Side-chain changes in a minibinder against a bacterial EthD domain-containing protein

The target is a bacterial EthD domain-containing protein with the sequence: MIKTIGLLTRKDDWTHEQFMKHWVEVHAPLAHAVPGLRRYVQNHIKGERTRADIPATEVAIDGIAELWFDDQAALEAAAQTPEMKALHADGAKFIGRIRSYVIDEKTVIG

The starting binder, a minibinder of 67 residues, has the sequence: QETRYSLVIPFSDSGAPVTFEGFTEAEVRSVIRRLMRRLGGDPRYRARMLRSLERNGAPQFEDVVAD

Predicted structure:
């Protein structure tokens, strides 16, 4: 299993509420079409926590997307499909900034 | 140059459909077929997709909604 995480910031002229609604009602159903997508989780951000001892980053995010594929080859194959093309095209309608990472999960407490 | 189509996806009866430009015929068929495989078990979604294809001048894609 390989995992990716996307940090998503809404477009400037969208509210956080509009972002969350579109993301779950429109974007999420499109994900069902993506070949090889084994698990997809949307983390809808309801609030922010801060620490007095560590300054917050300046990067605001509205959502955290988690996607799982069997391996790197499955991820790369999915990226070439029209279903992923449609998903990305929809994302471009409401996401203003994105940063995405390939994740090596280390389970410390199971 | 290959003809490009609009992919129009009706997610709800009360919401505007979402439209994506620049898809080949094969790409449109693939996306609709896969969506119908996962979501087409809901007869309301199936009917909504058929109405959308007719309203948007794309009845050639109705065959992928079958089954």
């Amino acid at each position: 299993m390989i995992k990716t995480i996307g940090l998503l910031t809404r477009k400037d002229d969208w509210t956080h509420e509009q972002f969350m609604k579109h993301w779950v009602e429109v974007h999420a159903p499109l994900a069902h079409a993506v070949p090889g997508l084994r698990r997809y989780v949307q983390n809808h951000i309801k609030g922010e926590r801060t620490r007095a001892d560590i300054p917050a980053t300046e990067v605001a995010i509205d959502g955290i997307a988690e996607l799982w594929f069997d391996d790197q080859a499955a991820l790369e194959a999915a990226a070439q499909t029209p279903e992923m093309k449609a998903l990305h095209a929809d994302g471009a309608k409401f996401i203003g900034r994105i940063r995405s990472y390939v994740i090596d999960e280390k389970t410390v407490i199971g | 140059q290959e003809t490009r189509y609009s992919l129009v996806i009706p997610f709800s009866d009360s919401g505007a459909p979402v439209t994506f430009e620049g898809f080949t015929e094969a790409e449109v068929r693939s996306v609709i077929r896969r969506l119908m495989r996962r979501l087409g078990g809901d007869p309301r979604y199936r009917a909504r997709m058929l109405r959308s294809l007719e309203r948007n001048g794309a009845p050639q894609f109705e065959d992928v909604v079958a089954d």

Every structure and outcome here comes from computational prediction, and no binding has been measured.

Q: Trial 1 makes R4V+L7K+I9E+R38T in the starting binder, the first incumbent. Loop residue R4 sits near the like-charged target K85, L7 and I9 on the first strand graze target A86 and L30, and R38 on the first helix rests against target H32. Is the set expected to be affinity-enhancing or affinity-reducing?

A: Expected to be strongly reducing. The variant has no reliable placement on the target. Putting charges at two hydrophobic strand positions may disturb the fold, but no single change can be blamed.

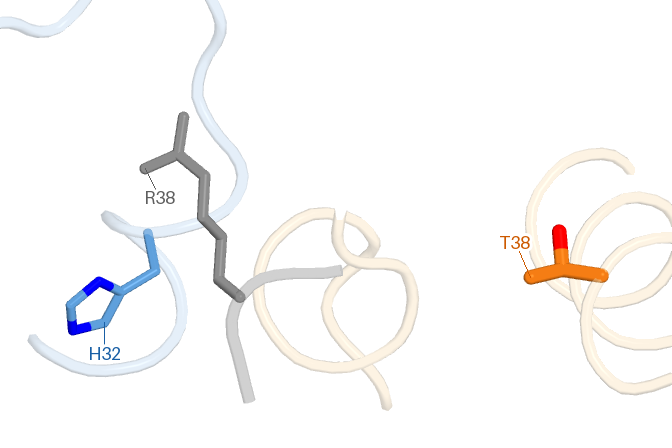
R38T beside target H32, overlaid on the incumbent's pose, with the old side chain gray, the new one orange and target residues blue. The close-ups each come from a single predicted structure, whose polar contacts are dashed; the discussion ignores those that don't recur across predictions.

Q: Trial 2 changes V31, which sits on the binder's first helix against target P82 and E83. What is the predicted binding outcome of V31N?

A: A large predicted reduction, with no dependable bound arrangement. Asparagine is close to valine in size, so the likely problem is a polar amide pressed against the nonpolar proline ring.

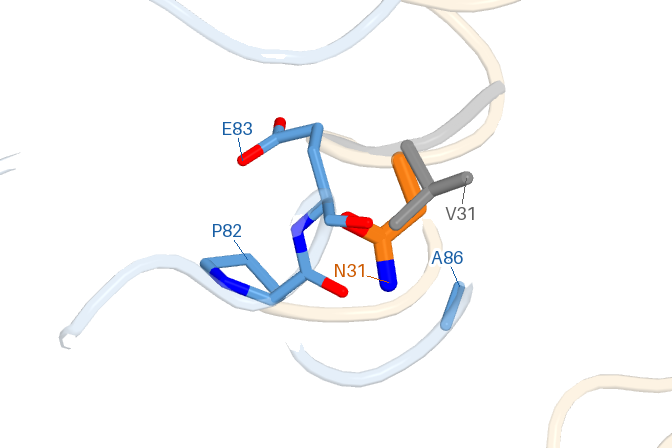
V31N overlaid on the incumbent's pose, with target P82, E83 and A86.

Q: In trial 3, the binder's F20, on the second strand, lies against target L30, A89, D90 and K93. Does F20V compromise predicted binding?

A: Yes, predicted binding is badly compromised, and the binder's position becomes uncertain. Valine is hydrophobic but short, and probably cannot reach far enough toward the target.

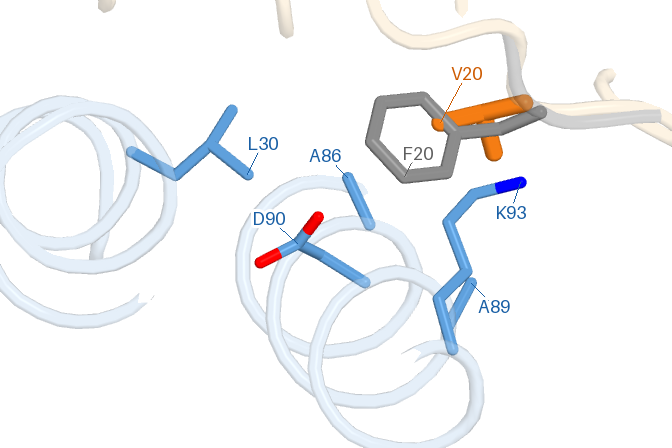
F20V overlaid on the incumbent's pose, with target L30, A86, A89, D90 and K93.

Q: Trial 4 makes F11W+F23L+P43F+Y45F. Loop residue F11 covers target V26, P29 and L30, F23 on the second strand meets target K85 and A86, and P43 and Y45 on the second helix make no consistent contact. Is this variant predicted to enhance binding?

A: No, it is predicted to reduce binding sharply, and no trustworthy complex emerges. Enlarging one interface ring while removing another may spoil the fit, though the helix changes could also contribute.

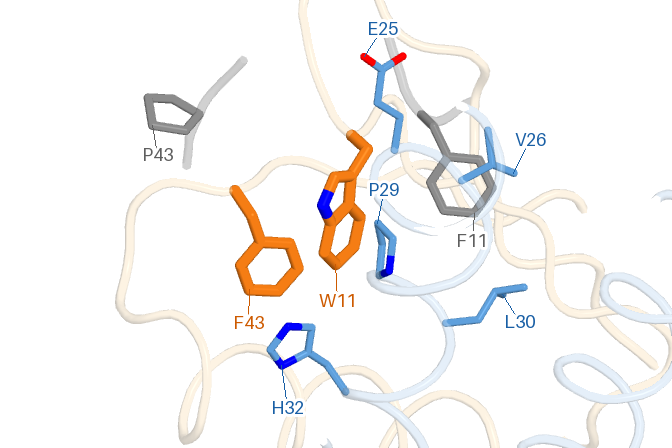
F11W and P43F, with target E25, V26, P29, L30 and H32.

Q: Trial 5 makes L7M+F20M+F23Y+L35M. The binder's L7 grazes target A86, F20 spans target L30, A89, D90 and K93, F23 meets target K85 and A86, and L35 on the first helix touches target A33. Should affinity be expected to rise or fall?

A: It is expected to fall steeply, with the binder's placement unresolved. Each swap looks mild, but flexible methionines and an added hydroxyl may together loosen a close nonpolar fit.

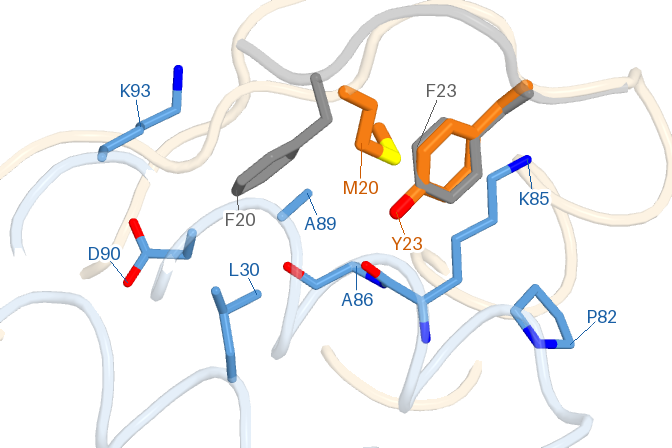
F20M and F23Y overlaid on the incumbent's pose, with target L30, P82, K85, A86, A89, D90 and K93.

Q: Trial 6 makes F11K+F23Y+E27K+L39F. F11 covers target V26, P29 and L30, and F23 meets target K85 and A86. On the first helix, E27 touches target P82 and forms a salt bridge with target K85, while L39 leans on target H32. What is the predicted outcome?

A: A large reduction in predicted binding, without a credible docked structure. Plausible causes include a charge on the hydrophobic patch under F11 and repulsion replacing the salt bridge, but neither is isolated.

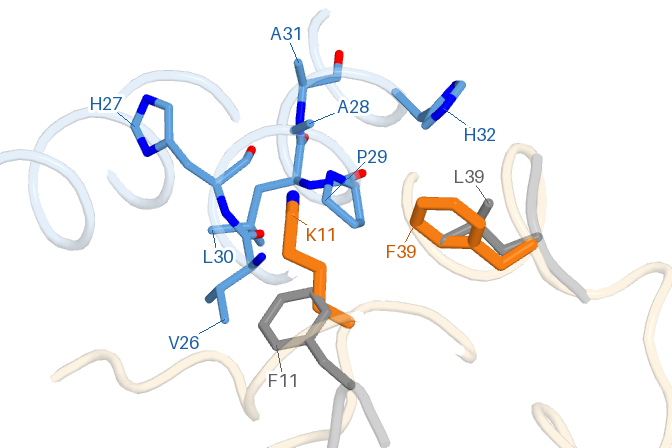
F11K and L39F overlaid on the incumbent's pose, with the target stretch from V26 to H32.

Q: In trial 7, V18 on the binder's second strand contacts target V26 and K93. Is V18I predicted to compromise binding?

A: No, predicted binding is essentially intact, and the incumbent stays. I18 keeps target V26 and trades target K93 for L30, while the binder's F20 loses target L30 and A89. The binder's T19 still hydrogen-bonds to target K93, though its backbone bond is lost. The extra carbon seems only to redistribute contacts.

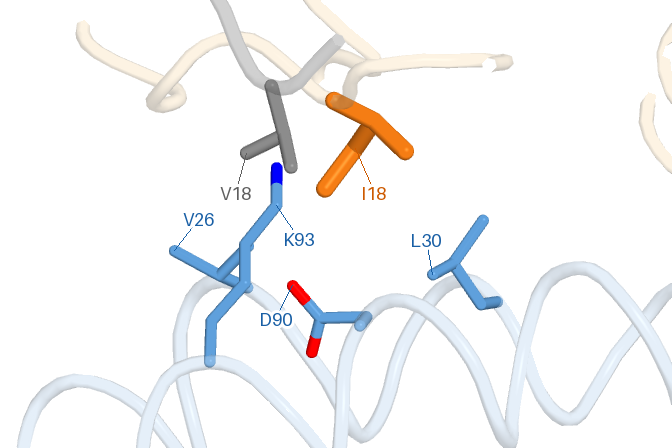
V18I with target V26, L30, D90 and K93.

Q: Trial 8 makes R4E+F23Y+L35Q+L39K. The binder's R4 lies near target K85, F23 meets target K85 and A86, and L35 and L39 touch target A33 and H32, respectively. Does this variant enhance modelled binding?

A: No, it greatly reduces modelled binding and leaves the complex ill-defined. Any benefit from reversing the charge near target K85 may be outweighed by making two helix leucines polar. F23Y recurs in losing sets but is never tested alone.

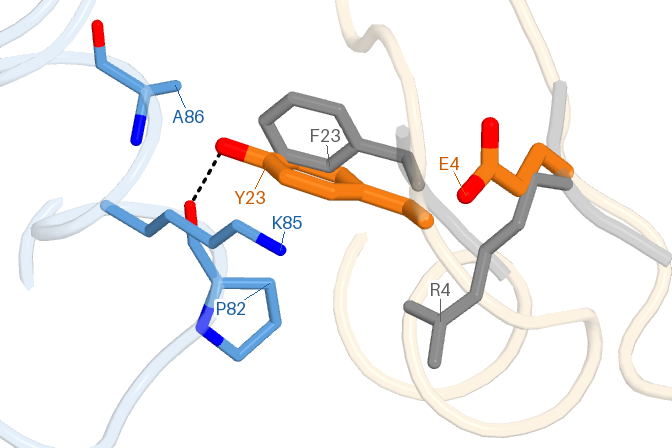
F23Y and R4E, with target P82, K85 and A86.

Q: Trial 9 changes R34 on the binder's first helix, which lies along target A33, P35 and E83 and forms a salt bridge with that glutamate. Is R34I expected to be affinity-enhancing or affinity-reducing?

A: Expected to be strongly reducing, and the binder finds no settled position. Isoleucine probably lacks both the reach and the polar tip that let arginine span these residues.

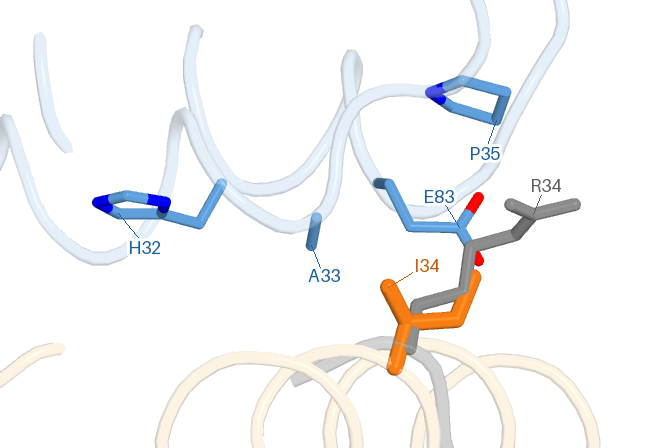
R34I with target H32, A33, P35 and E83.

Q: In trial 10, L35 on the binder's first helix rests against target A33. What is the computed binding outcome of L35F?

A: A large reduction in computed binding, with no reliable pose. Both residues are hydrophobic, which suggests a problem of shape: the rigid ring may not fit where leucine does.

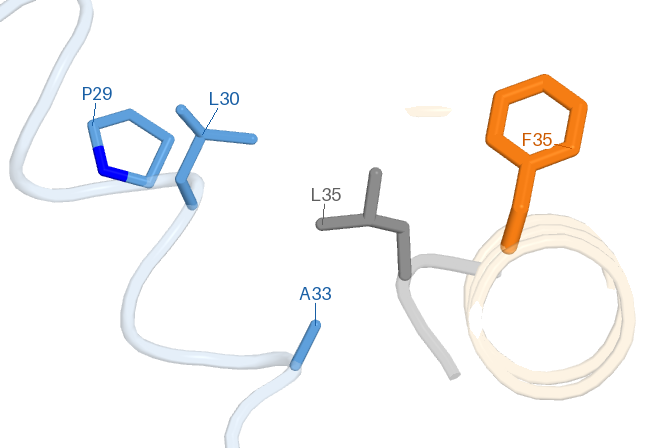
L35F overlaid on the incumbent's pose, with target P29, L30 and A33.

Q: Trial 11 returns to the binder's R34, with its contacts to target A33 and P35 and its salt bridge to target E83. Does R34D compromise predicted binding?

A: Yes, predicted binding is plainly compromised, and the placement is again uncertain. Aspartate is short and puts a negative charge near target E83. Yet the loss is smaller than with isoleucine, so charge alone cannot explain this position.

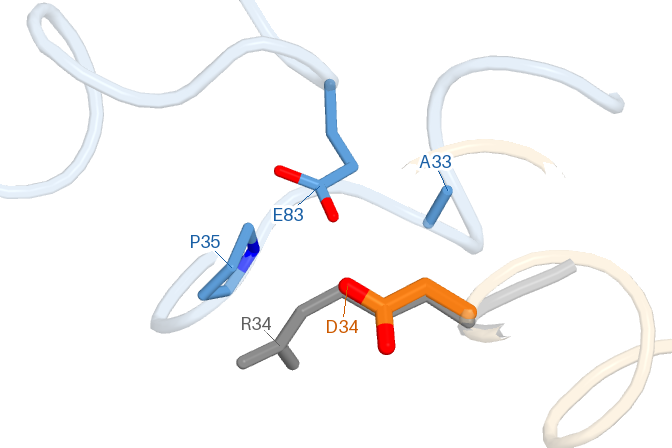
R34D with target A33, P35 and E83.

Q: In trial 12, F23 on the binder's second strand lies against target K85 and A86. Is the F23W variant predicted to enhance binding?

A: No, it is predicted to reduce binding severely, and no convincing complex forms. Tryptophan keeps the aromatic character, but its double ring is probably too bulky here.

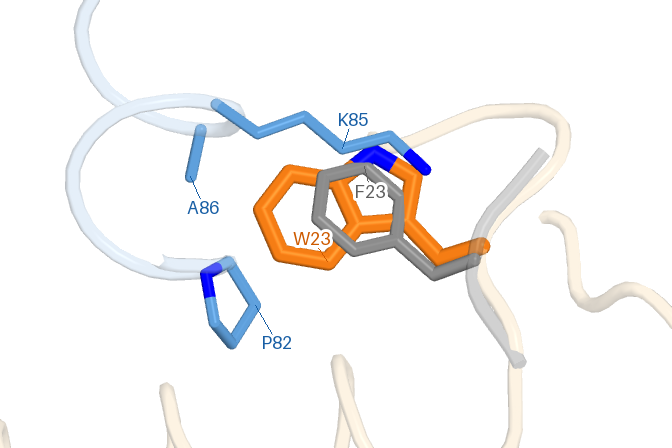
F23W overlaid on the incumbent's pose, with target P82, K85 and A86.

Q: Trial 13 makes R34V, replacing the binder's arginine that touches target A33 and P35 and pairs with target E83. Is it expected to raise or lower affinity?

A: Expected to lower it greatly, leaving the bound position unclear. Like isoleucine and aspartate, valine lacks arginine's length and positive tip. It also suits a helix less well, which may add to the cost.

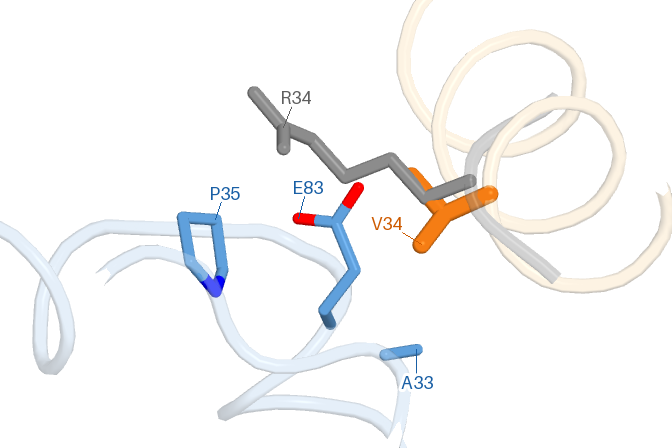
R34V with target A33, P35 and E83.

Q: Trial 14 makes V18A+F20L+N56D+P59L. The binder's V18 touches target V26 and K93, F20 touches target L30, A89, D90 and K93, and loop residues N56 and P59 have no consistent target contact. What is the predicted binding outcome?

A: A large predicted improvement, and this variant becomes the incumbent. A18 now meets target L30 and L20 meets target A86, while D56 and L59 still make no regular contact. The binder's S12 gains target E25, its L39 and Y45 gain target P29, and its G22 loses a backbone hydrogen bond to target K85.

Smaller strand residues may let the binder settle differently, with leucine retaining reach that valine lacks at position 20. The credit, however, belongs to the whole set.

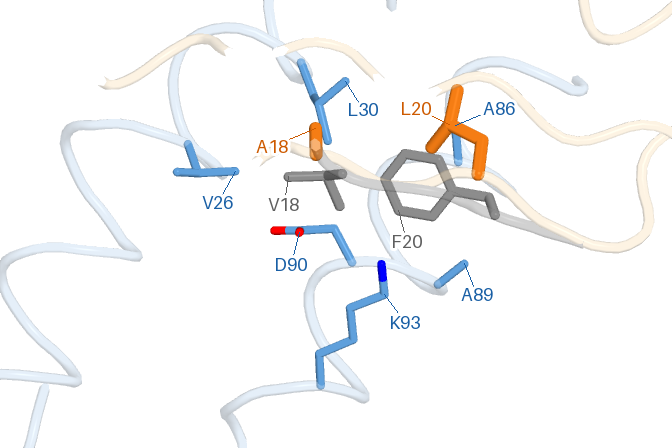
F20L and V18A, with target V26, L30, A86, A89, D90 and K93.

Q: In trial 15, A16 in a loop of the new incumbent only brushes target V26. Does A16R compromise predicted binding?

A: It does not; predicted binding plainly strengthens, and the change is carried into the incumbent. R16 reaches target W14. Arginine's long chain and flat, positive tip suit a tryptophan ring, so this added contact is the likely reason.

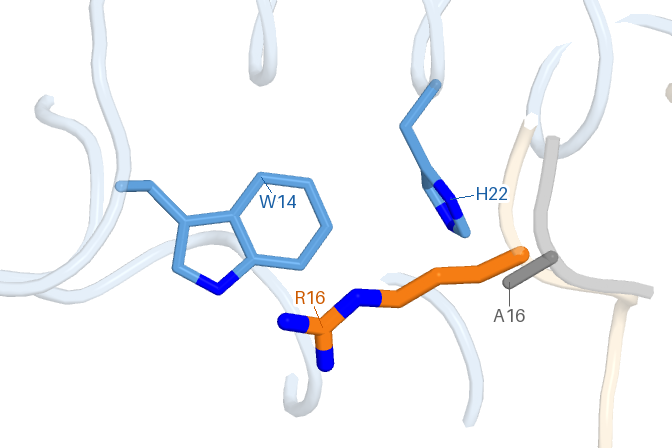
A16R with target W14 and H22.

Q: Trial 16 makes R4S+R16E+L50A+R51A. The binder's R16 rests on target W14, while R4 and the second-helix residues L50 and R51 have no lasting target contact in the incumbent. Is this variant predicted to enhance binding?

A: No, it is predicted to reduce binding heavily. E16 loses target W14 and just skims target V26, and the other new residues make no regular contact. The binder's Y45 loses target P29, although its F23 gains target A89 and its V31 gains target A86. Losing the tryptophan contact fits the previous trial, but trimming the second helix may matter too.

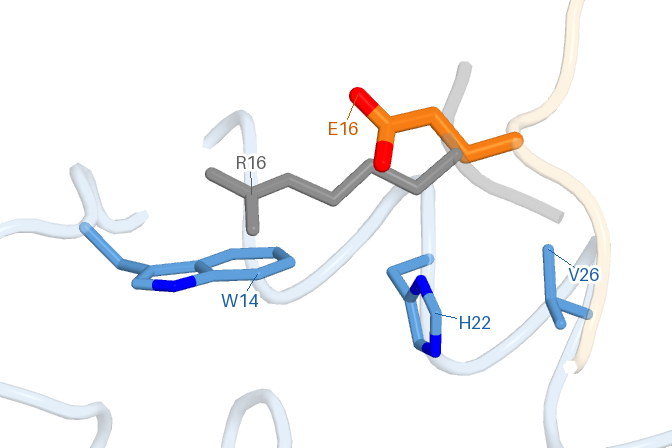
R16E with target W14, H22 and V26.

Q: Trial 17 changes L53, a binder loop residue with no consistent target contact. Is L53D expected to be affinity-enhancing or affinity-reducing?

A: Expected to be strongly reducing. D53 makes no regular contact either, yet the binder's S12 loses target E25 and its S14 loses a hydrogen bond to target K21. Its I9 gains target L30, and its L20 gains target A89 and D90. The leucine may support the binder's own fold, so that a charge there shifts the interface indirectly.

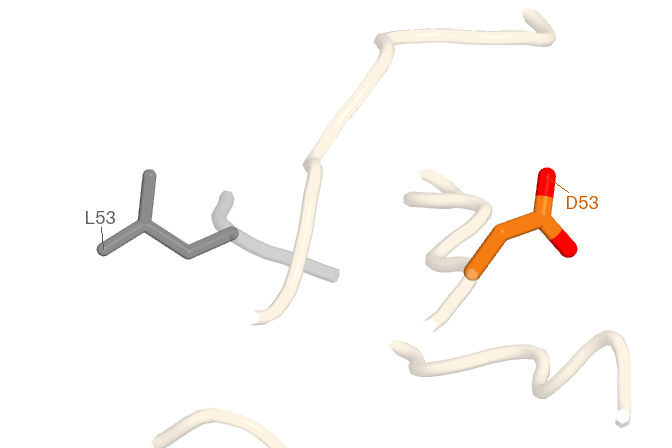
L53D with the old binder overlaid on the new pose and no target residue near enough to draw.

Q: In trial 18, D63 on the binder's third helix has no sustained contact with the target. What is the modelled binding outcome of D63E?

A: A large reduction in modelled binding. E63 keeps the same charge and also makes no regular contact, so the interface offers no explanation.

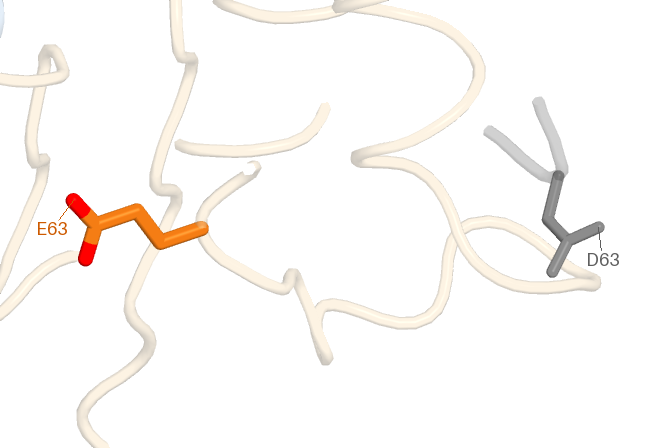
D63E with the old binder overlaid on the new pose and no target residue within drawing range.

Q: Trial 19 makes F11Y+S14K+E27Y+R34H. The binder's F11 covers target V26, P29 and L30, and loop residue S14 hydrogen-bonds to target K21. E27 touches target P82 and pairs with target K85. R34 lies along target A33, P35 and E83, hydrogen-bonding to the backbone of that alanine. Is the set predicted to compromise binding?

A: Yes, predicted binding is severely compromised, with no dependable placement. The set removes a salt bridge, puts a lysine near target K21 and shortens position 34, any of which could contribute.

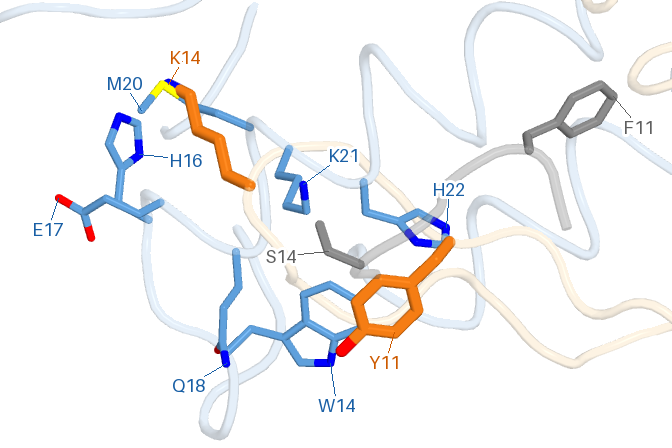
F11Y and S14K overlaid on the incumbent's pose, with target W14, H16, E17, Q18, M20, K21 and H22.

The best design overall carries A16R+V18A+F20L+N56D+P59L. It has a confidently modelled interface and is predicted to bind far better than the start. Its sequence is: QETRYSLVIPFSDSGRPATLEGFTEAEVRSVIRRLMRRLGGDPRYRARMLRSLERDGALQFEDVVAD

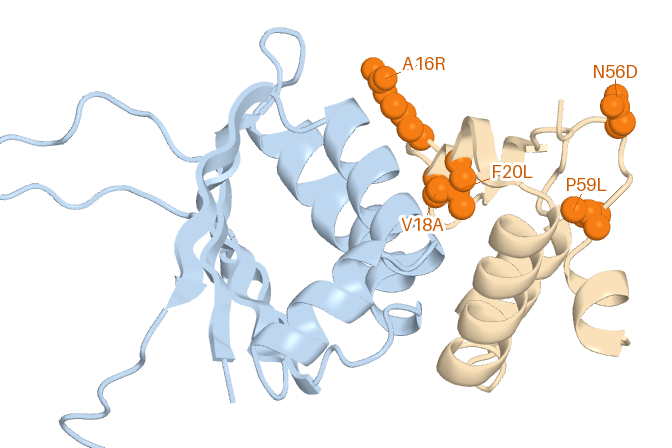
The whole final complex, with the target pale blue, the binder pale orange and side chains that differ from the start as orange spheres.

Against this target, the predictions favor closely fitted nonpolar side chains surrounded by polar partners. On the target's V26, P29, L30, H32 and A33, the favored binder places F11, L35 and L39, with Y45 and R38 alongside. On the target's P82 to A86 stretch, it places L20, F23 and V31. Single changes support phenylalanine at 23, valine at 31 and leucine at 35, while the smaller A18 and L20 are supported only as part of a set.

Among polar residues, the predictions favor arginine at binder position 16 for target W14, and at 34 for target A33, P35 and E83. The best design also pairs E27 with target K85, and its S12, S14 and S30 hydrogen-bond to target E25, K21 and E83, respectively, though none of these is tested alone.

The predictions disfavor bulkier rings at binder positions 23 and 35, a polar amide at 31, valine at 20 and shorter replacements for R34. They also favor leaving the binder's L53 and D63 alone, even though neither consistently touches the target.